A phenylalanine in a loop of the target, dUTP diphosphatase, lay at the heart of the site addressed by an 84-residue helical minibinder. All structures and changes in binding described here were computed from predicted interfaces rather than measured.

Target sequence: MKVKLVSEYAQLPTRGKVNSDLPQVSAGLDLYCPFSVTIPADSKRQIPLGVAVEIPQNHMGLLTPRSSMSKTPLRCANSVGIIDEDYRGEISIVYENVSCKDYTIARGDRIAQLIIVPIKLVDVVEVDELTATERGSGGYGSTGK

Starting binder sequence: QKLTKAEKKLADKFEKIAKRMDNLGFDAYEYFRSADIEDQLYYYKSILRFNANNKNLSEEKRKIYKKYYKEIKKIYEEFKKLNQ

Predicted complex (target, then binder):
């Protein structure tokens, strides 16, 4: 995947390890914060991550917090990020500090991950009826027999 | 933070820009008082660059961010020269 560094302290995304005893690798690419930033109590900050990427054709980029962020008072304000195939802009994430104390992200902290996901684009078609299934919309499964 | 006379002059320019940015709804002024000024300049430079290129914003708004990006970038570069 092609990556452009767009700021002085930006780092290339890196793939983490799931377990050092096993040959398995993480599904996501770790993304680094290129600066130190303090997020005040009960506030949020947009954090540009210093990288732009070329998403492969028929894929999207899924931008999420790393699992380690659950140990911090920071929560992703927009849930998960969807990065479209043709987006060439810098990747950013918005963190909200849900605590009563300021929290500082240090330069070089791995605060997000990018997962490349294959997608199927569908046309939306309005219909009066859906194709029948055994599950249906209820009532059907309530009897089991 | 202990600043030289030249650095204080640059910090005053940054503070004026931060106050103007607050009028645009960007919460810039609160970081100015107690953090390392070089880190603040770098963060704001990064945010202004990002929003100057943000296609989700109107062209008018992107031009405003681009104007302030150029001003902050100049201050940041001057500040770095003083600390070399």
């Amino acid at each position: 995947m092609k990556v452009k560094l767009v700021s002085e302290y930006a780092q290339l995304p890196t793939r983490g390890k799931v377990n050092s005893d096993l040959p398995q690798v993480s599904a996501g690419l770790d993304l680094y914060c290129p600066f130190s930033v303090t997020i005040p109590a009960d506030s949020k900050r947009q954090i540009p991550l210093g990288v732009a990427v070329e998403i492969p054709q028929n894929h999207m980029g899924l931008l999420t917090p790393r699992s380690s962020m659950s140990k911090t008072p920071l929560r992703c304000a927009n849930s998960v990020g969807i990065i479209d195939e043709d987006y060439r802009g810098e990747i950013s994430i918005v963190y909200e500090n849900v605590s009563c104390k300021d929290y500082t992200i240090a330069r070089g902290d791995r605060i997000a991950q990018l997962i490349i996901v294959p997608i199927k684009l569908v046309d939306v078609v309005e219909v009066d009826e859906l194709t029948a299934t055994e599950r249906g919309s209820g009532g059907y499964g309530s009897t089991g027999k | 933070q202990k600043l030289t006379k030249a650095e204080k002059k640059l910090a005053d320019k940054f503070e004026k820009i931060a106050k103007r940015m607050d009028n645009l709804g960007f919460d810039a002024y609160e970081y100015f008082r107690s953090a390392d000024i070089e880190d603040q300049l770098y963060y704001y430079k990064s945010i202004l660059r990002f929003n100057a290129n943000n296609k989700n914003l109107s062209e008018e708004k992107r031009k405003i961010y681009k104007k302030y990006y150029k001003e902050i970038k100049k201050i940041y570069e001057e500040f770095k020269k003083l600390n070399q």

Binder helix 2 set Tyr42, Tyr43 and Ser46 against target Phe35, and Ile47 and Phe50 against target Gln46 and Pro48, while helix 3 reached target Glu8. Each variant of the binder was compared with the reference, the best design up to that point.

Variant 1 combined D27Y, I47E and R49Y. Binder Asp27 had grazed target Arg45, Ile47 had rested on target Gln46 and Pro48, and Arg49 had paired with target Glu90. The modelled interaction became far weaker, and no reliable pose emerged. Adding charge to a nonpolar contact while removing a salt bridge was probably costly.

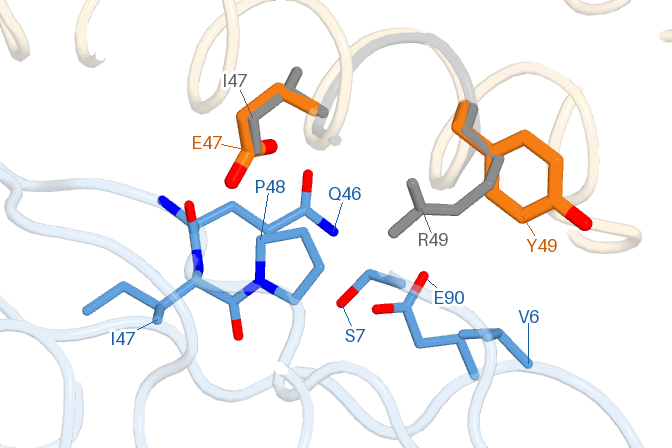
I47E and R49Y overlaid on the earlier pose, with old side chains gray, new ones orange, and target residues, including Pro48 and Glu90, blue. The close-ups each come from a single predicted structure, whose polar contacts are dashed; some don't hold up in repeat predictions, and the text doesn't count them.

Variant 2 carried Y31D, L41I and Y43F. Binder Tyr31 had touched target Thr38 and Arg45, Leu41 had no lasting contact, and Tyr43 had covered target Phe35 and Val37 while hydrogen-bonding to the target's Gln46 backbone. A much weaker binder was expected. Its placement was uncertain, though losing the Tyr43 hydroxyl may have contributed.

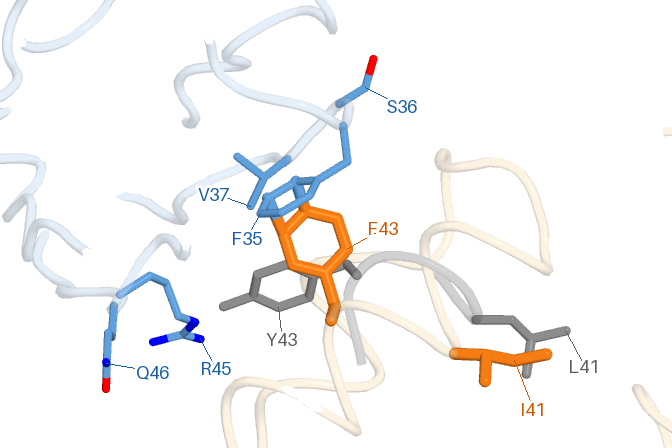
Y43F and L41I, with target Phe35, Val37 and Gln46.

In variant 3, D27G, I47S and R49E altered the residues facing target Arg45, Pro48 and Glu90, respectively. Predicted binding fell sharply, leaving no dependable pose. Plausibly, serine offered too little nonpolar surface and the new glutamate repelled target Glu90.

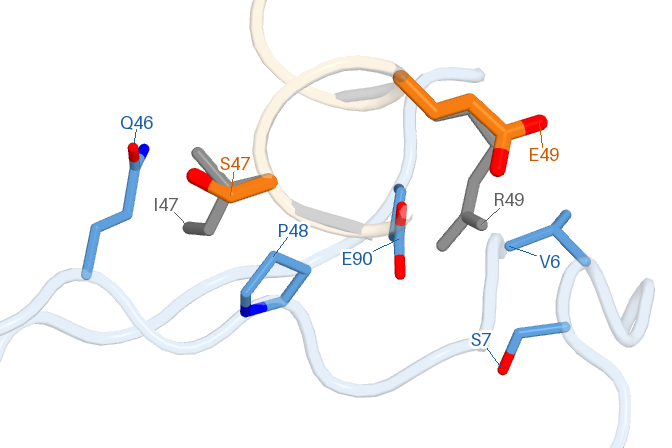
I47S and R49E overlaid on the earlier pose, with target Pro48 and Glu90.

Variant 4 introduced N23E, Y31Q and Y44F. Of the old residues, only Tyr31 had steadily touched the target, at Thr38 and Arg45. The modelled interaction got stronger, making this the reference. Binder Gln31 hydrogen-bonded to target Arg45 and the target's Thr38 backbone, suggesting that an amide suited this polar strand edge, although its effect was not isolated.

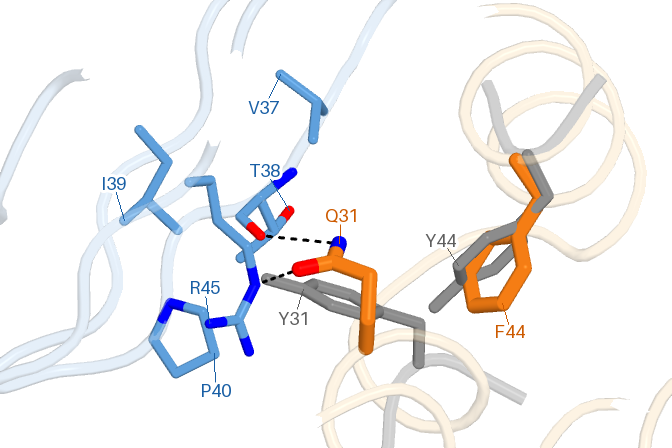
Y31Q and Y44F, with target Thr38 and Arg45.

Variant 5 added A35P, Y42N and Y76F. Binder Ala35 had brushed target Thr38, Tyr42 had spanned target Ser7 to Tyr9, Pro34 and Phe35, and Tyr76 had hydrogen-bonded to target Glu8. It was expected to be a stronger binder and became the reference. Binder Pro35 lay against target Ser36 and Thr104, Asn42 retained a bond to the target's Glu8 backbone, and Phe76 leaned on that glutamate. Binder Arg33 gained a backbone pairing with target Thr38, perhaps because proline stiffened the binder loop.

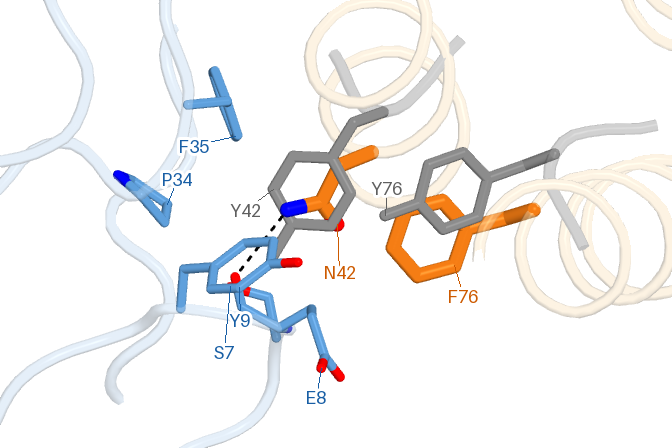
Y42N and Y76F, with target Glu8 and Phe35.

Variant 6 comprised Q31Y, N42Y and I47S. Binder Gln31 had bonded through its backbone to target Arg45, Asn42 had met target Glu8 and Phe35, and Ile47 target Gln46 and Pro48. The modelled interaction weakened greatly, and the binder could not be placed confidently. The starting design had accommodated both tyrosines, so lost isoleucine packing was a reasonable suspect.

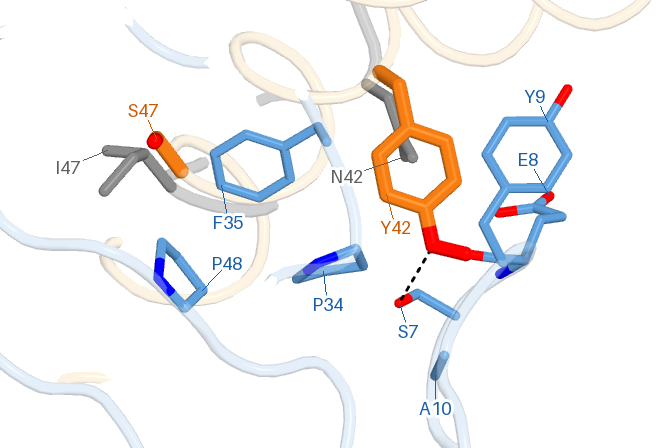
N42Y and I47S, with target Glu8, Phe35 and Pro48.

P35Q, D39Y and R49F made up variant 7. Binder Pro35 had touched target Ser36 and Thr104, Asp39 had bonded to target Ser36 and Arg107, and Arg49 to target Val6 and Glu90. Far weaker binding was predicted, without a trustworthy pose. Neither aromatic replacement could preserve a salt bridge, which probably mattered.

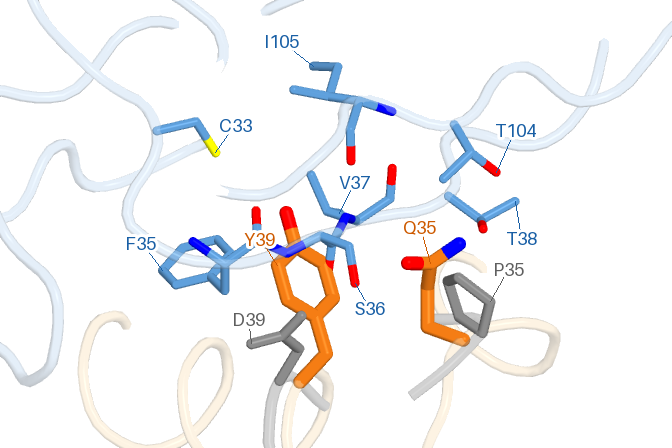
D39Y and P35Q overlaid on the earlier pose, with target Ser36 and Thr104.

Variant 8 carried D36R, D39E and I47L. Both binder aspartates had paired with target Arg107, and Ile47 had contacted target Gln46 and Pro48. The modelled interaction got much weaker. Binder Arg36 found no partner, Glu39 kept the salt bridge but lost the bond to the target's Ser36 hydroxyl, and Leu47 lost target Pro48. Side-chain length and branching seemed to matter alongside charge.

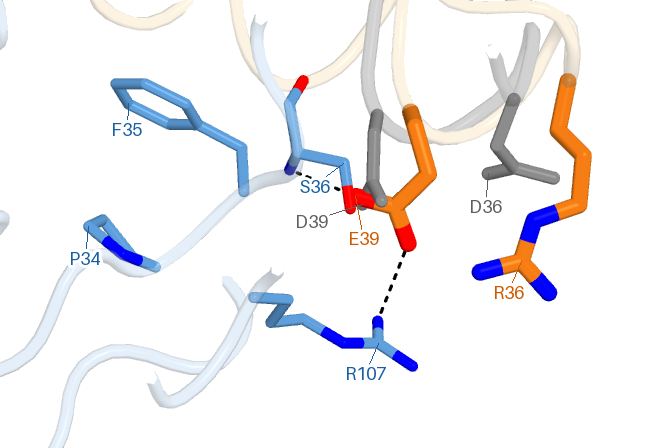
D39E and D36R, with target Ser36 and Arg107.

Variant 9 changed the binder loop through Q31Y, R33K and S34G, at residues that had bonded to target Arg45, Thr38 and Ser36, respectively. A weaker binder was expected. Binder Lys33 preserved the backbone pairing but not arginine's salt bridge to target Asp102, while Tyr31 and Gly34 lost their predecessors' hydrogen bonds. Glycine may also have loosened the loop.

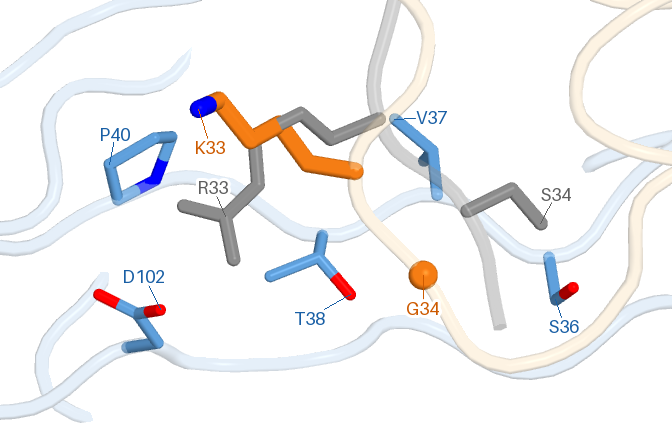
R33K and S34G, with target Ser36, Thr38 and Asp102.

Variant 10 introduced D36H, E38L and S46V. Binder Asp36 had paired with target Arg107, Glu38 had hydrogen-bonded to target Tyr9, and Ser46 had touched target Pro48. The modelled interaction weakened. Binder Leu38 and Val46 maintained the packing, but the salt bridge and hydrogen bond disappeared, a likely source of the decline.

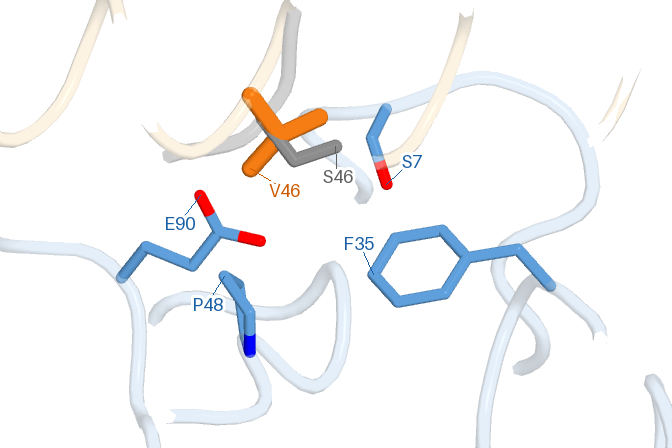
S46V, with target Phe35 and Pro48.

Variant 11 combined S34L, Y43G and S46L. Binder Ser34 had bonded to target Ser36, Tyr43 had covered target Phe35, Val37 and Pro48, and Ser46 had adjoined that proline. Predicted binding was far weaker. Binder Leu46 reached target Phe35, but Gly43 scarcely did, and Leu34 offered only packing. The leucines apparently could not compensate for the missing ring and hydrogen bonds.

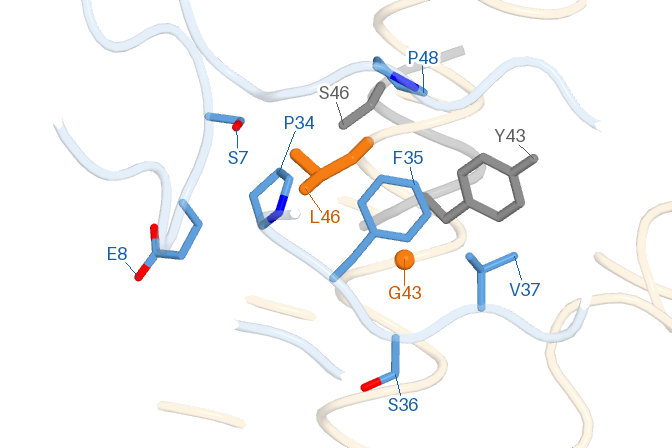
S46L and Y43G, with target Phe35, Val37 and Pro48.

In variant 12, R33M, S34Q and K80Y replaced residues bonded to target Thr38, Ser36 and Glu8, respectively. This was expected to be a much weaker binder. Binder Met33 and Tyr80 made no lasting contact, Gln34 shifted to target Val37 and Thr38, and binder Pro35 lost its packing, suggesting that the loop had slipped out of register.

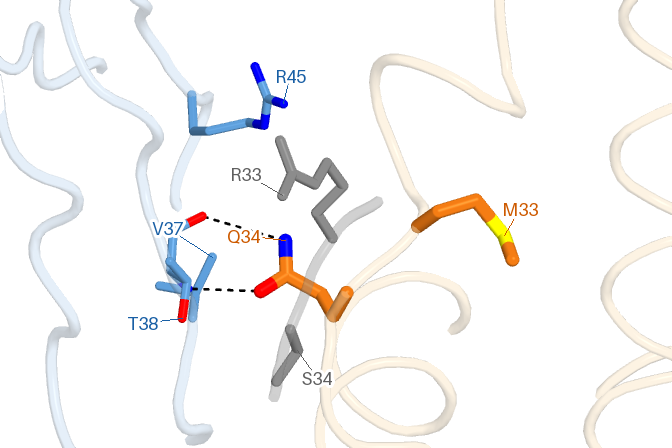
S34Q and R33M, with the old binder overlaid on the new pose beside target Val37 and Thr38.

Variant 13 carried D39L, R49H and F50H. Binder Asp39 and Arg49 had formed salt bridges with target Arg107 and Glu90, and Phe50 had rested on target Gln46, Glu90 and Ser92. The modelled interaction became far weaker. In an altered pose, binder Leu39 met target Thr38 and Pro40, His49 disengaged, and His50 hydrogen-bonded to target Glu90. Losing both salt bridges may have let the helix move.

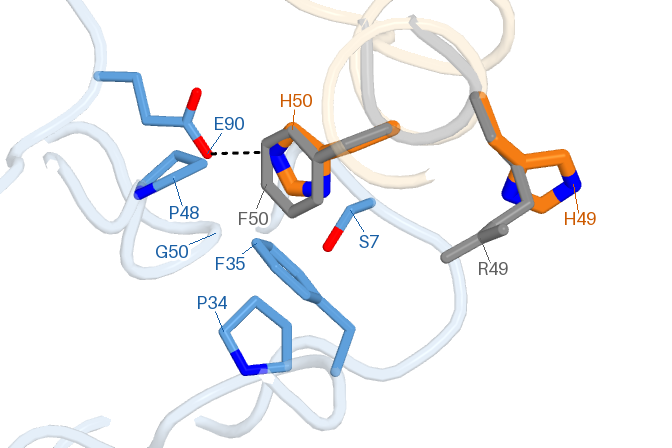
F50H and R49H, with the old binder overlaid on the new pose beside target Phe35, Pro48 and Glu90.

Variant 14 placed F14A and D22A in helix 1 and K66E in helix 3, where none of the old residues had steadily touched the target. The modelled interaction strengthened, and all three mutations entered the reference. The new residues made no steady contacts either, so the interface did not explain the gain.

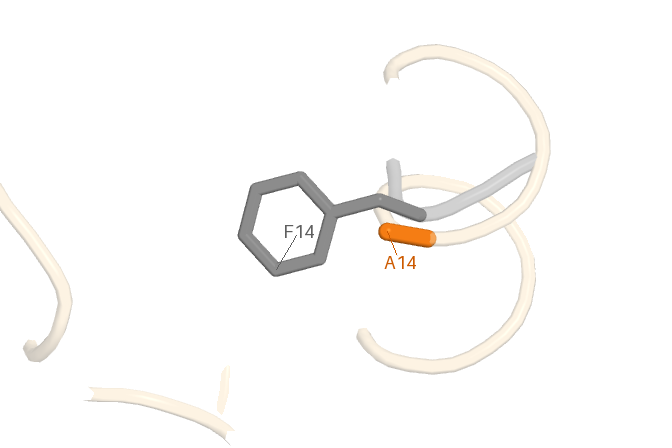
F14A, with no target residue near enough to be drawn.

Variant 15 comprised Q31S, F50N and F76Y. Binder Gln31 had contacted target Arg45, Phe50 target Gln46, Glu90 and Ser92, and Phe76 target Glu8. Much weaker binding was predicted. Binder Ser31 kept the backbone bond, Tyr76 only skimmed target Glu8, and Asn50 engaged target Glu90 alone. Its new hydrogen bond probably could not replace the ring's broad coverage.

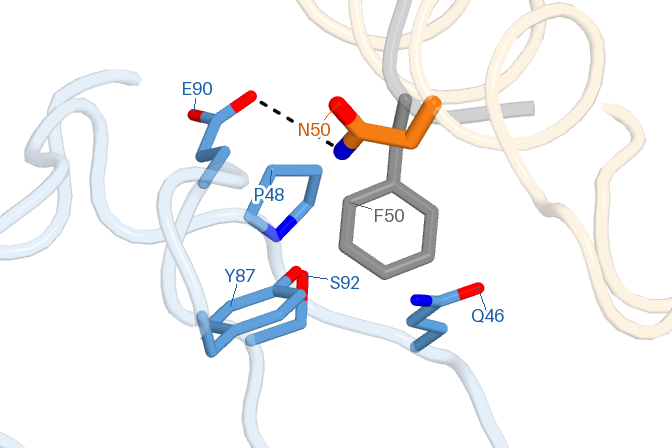
F50N, with target Gln46, Glu90 and Ser92.

Variant 16 introduced A14F, R49K and N54D. Of the residues replaced, only Arg49 had engaged the target, at Val6, Ser7 and Glu90. The modelled interaction got weaker. None of the replacements held a contact, suggesting that lysine lacked arginine's reach and bonding geometry, though restoring binder Phe14 could also have contributed.

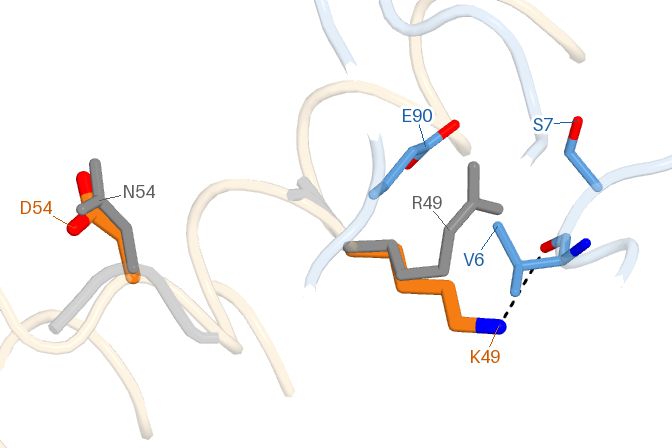
R49K and N54D, with target Val6, Ser7 and Glu90.

D36T, Y43G and F50M formed variant 17. Binder Asp36 had only brushed target Ser36 and Arg107, while Tyr43 and Phe50 had covered the surface from target Phe35 to Ser92. A far weaker binder was expected. Binder Met50 contacted target Pro48, Glu90 and Ser92, but Thr36 had no partner and Gly43 hardly reached target Phe35. Removing the tyrosine probably left a gap.

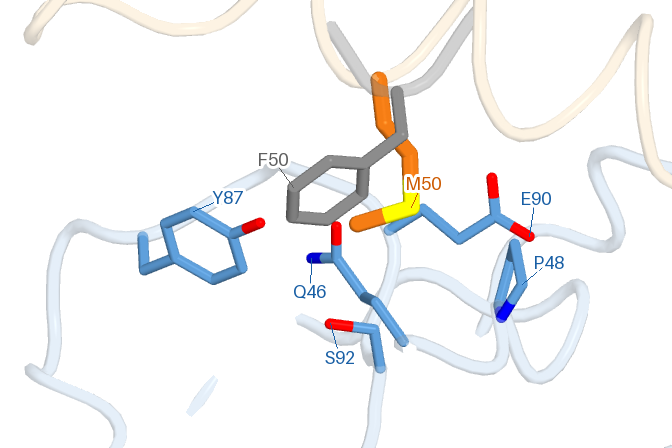
F50M, with target Pro48, Glu90 and Ser92.

Variant 18 combined D39H, N42H and K80T. Binder Asp39 had bonded to target Ser36 and Arg107, and Asn42 and Lys80 to target Glu8. The modelled interaction weakened sharply. Binder His42 added a hydrogen bond to target Ser7, but the salt bridges from positions 39 and 80 vanished along with backbone bonds from the binder loop, which likely outweighed it.

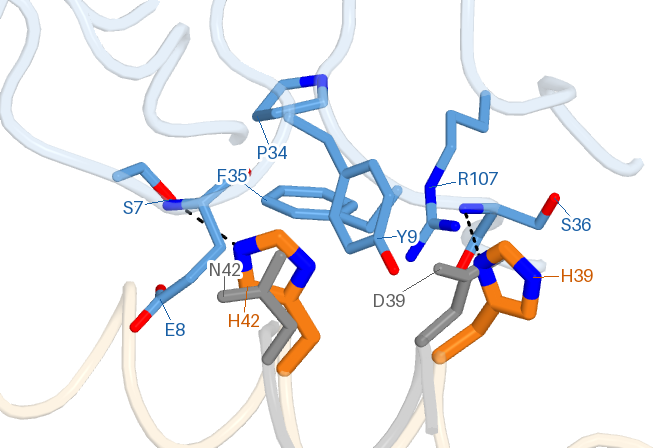
N42H and D39H, with target Ser7, Glu8, Ser36 and Arg107.

Variant 19 carried Q31Y, N42Y and Y43F, at residues that had hydrogen-bonded to target Arg45 and the backbones of target Glu8 and Gln46, respectively. It was expected to be a much weaker binder. Binder Tyr42 spread across target Ser7 to Tyr9, but Tyr31 merely grazed target Arg45, and Phe43 lost target Gln46 and Pro48. Wider contact at position 42 apparently did not offset those losses.

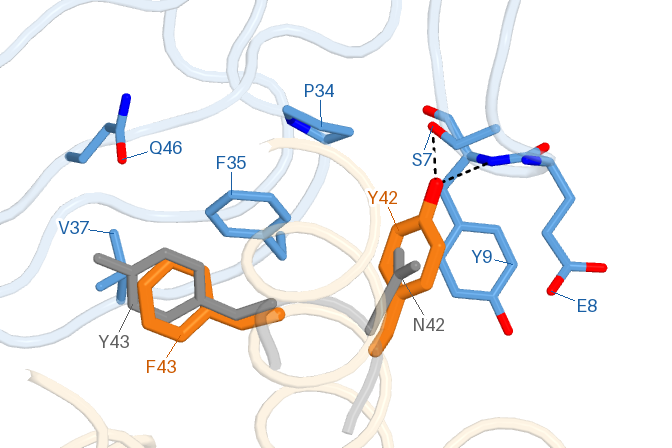
N42Y and Y43F, with target Glu8, Phe35 and Gln46.

The best design was variant 14, which had accumulated F14A, D22A, N23E, Y31Q, A35P, Y42N, Y44F, K66E and Y76F. Its interface was modelled with confidence, and it was predicted to bind far more strongly than the starting design.

Final binder sequence: QKLTKAEKKLADKAEKIAKRMAELGFDAYEQFRSPDIEDQLNYFKSILRFNANNKNLSEEKRKIYEKYYKEIKKIFEEFKKLNQ

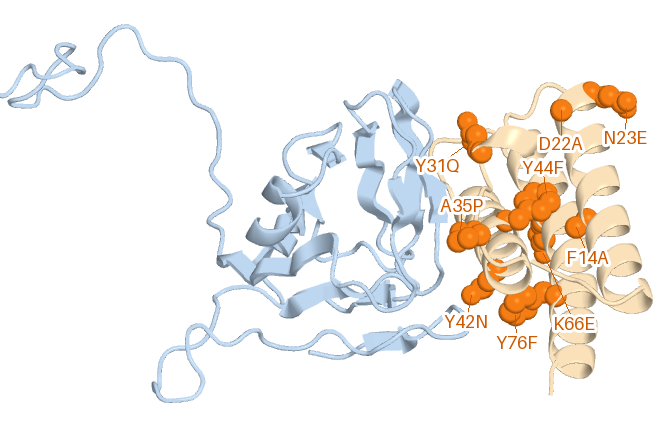
The final complex, with the target pale blue, the binder pale orange and side chains that differ from the start as orange spheres.

Overall, the predictions favored a nonpolar center ringed by precisely placed polar groups, although mutations always came in sets and individual roles remained inferences. On binder helix 2, this meant tyrosine at 43 to cover target Phe35 and bond to the target's Gln46 backbone, isoleucine at 47 against target Pro48, and phenylalanine at 50 over target Gln46, Glu90 and Ser92. Around them, the preferred binder residues were Asp39 for target Ser36 and Arg107, Arg49 for target Glu90, Glu38 for target Tyr9, a small serine at 46, and Asn42, Phe76 and Lys80 for target Glu8. In the binder loop, Gln31, Arg33, Ser34 and Pro35 suited target Ser36, Thr38 and Arg45.

The predictions disfavored sets that removed salt bridges, disturbed the loop's hydrogen bonds, stripped the ring from position 43, or made positions 47 and 50 polar. Even the conservative mutations D39E, Y43F, I47L and R49K appeared only in variants expected to bind more weakly.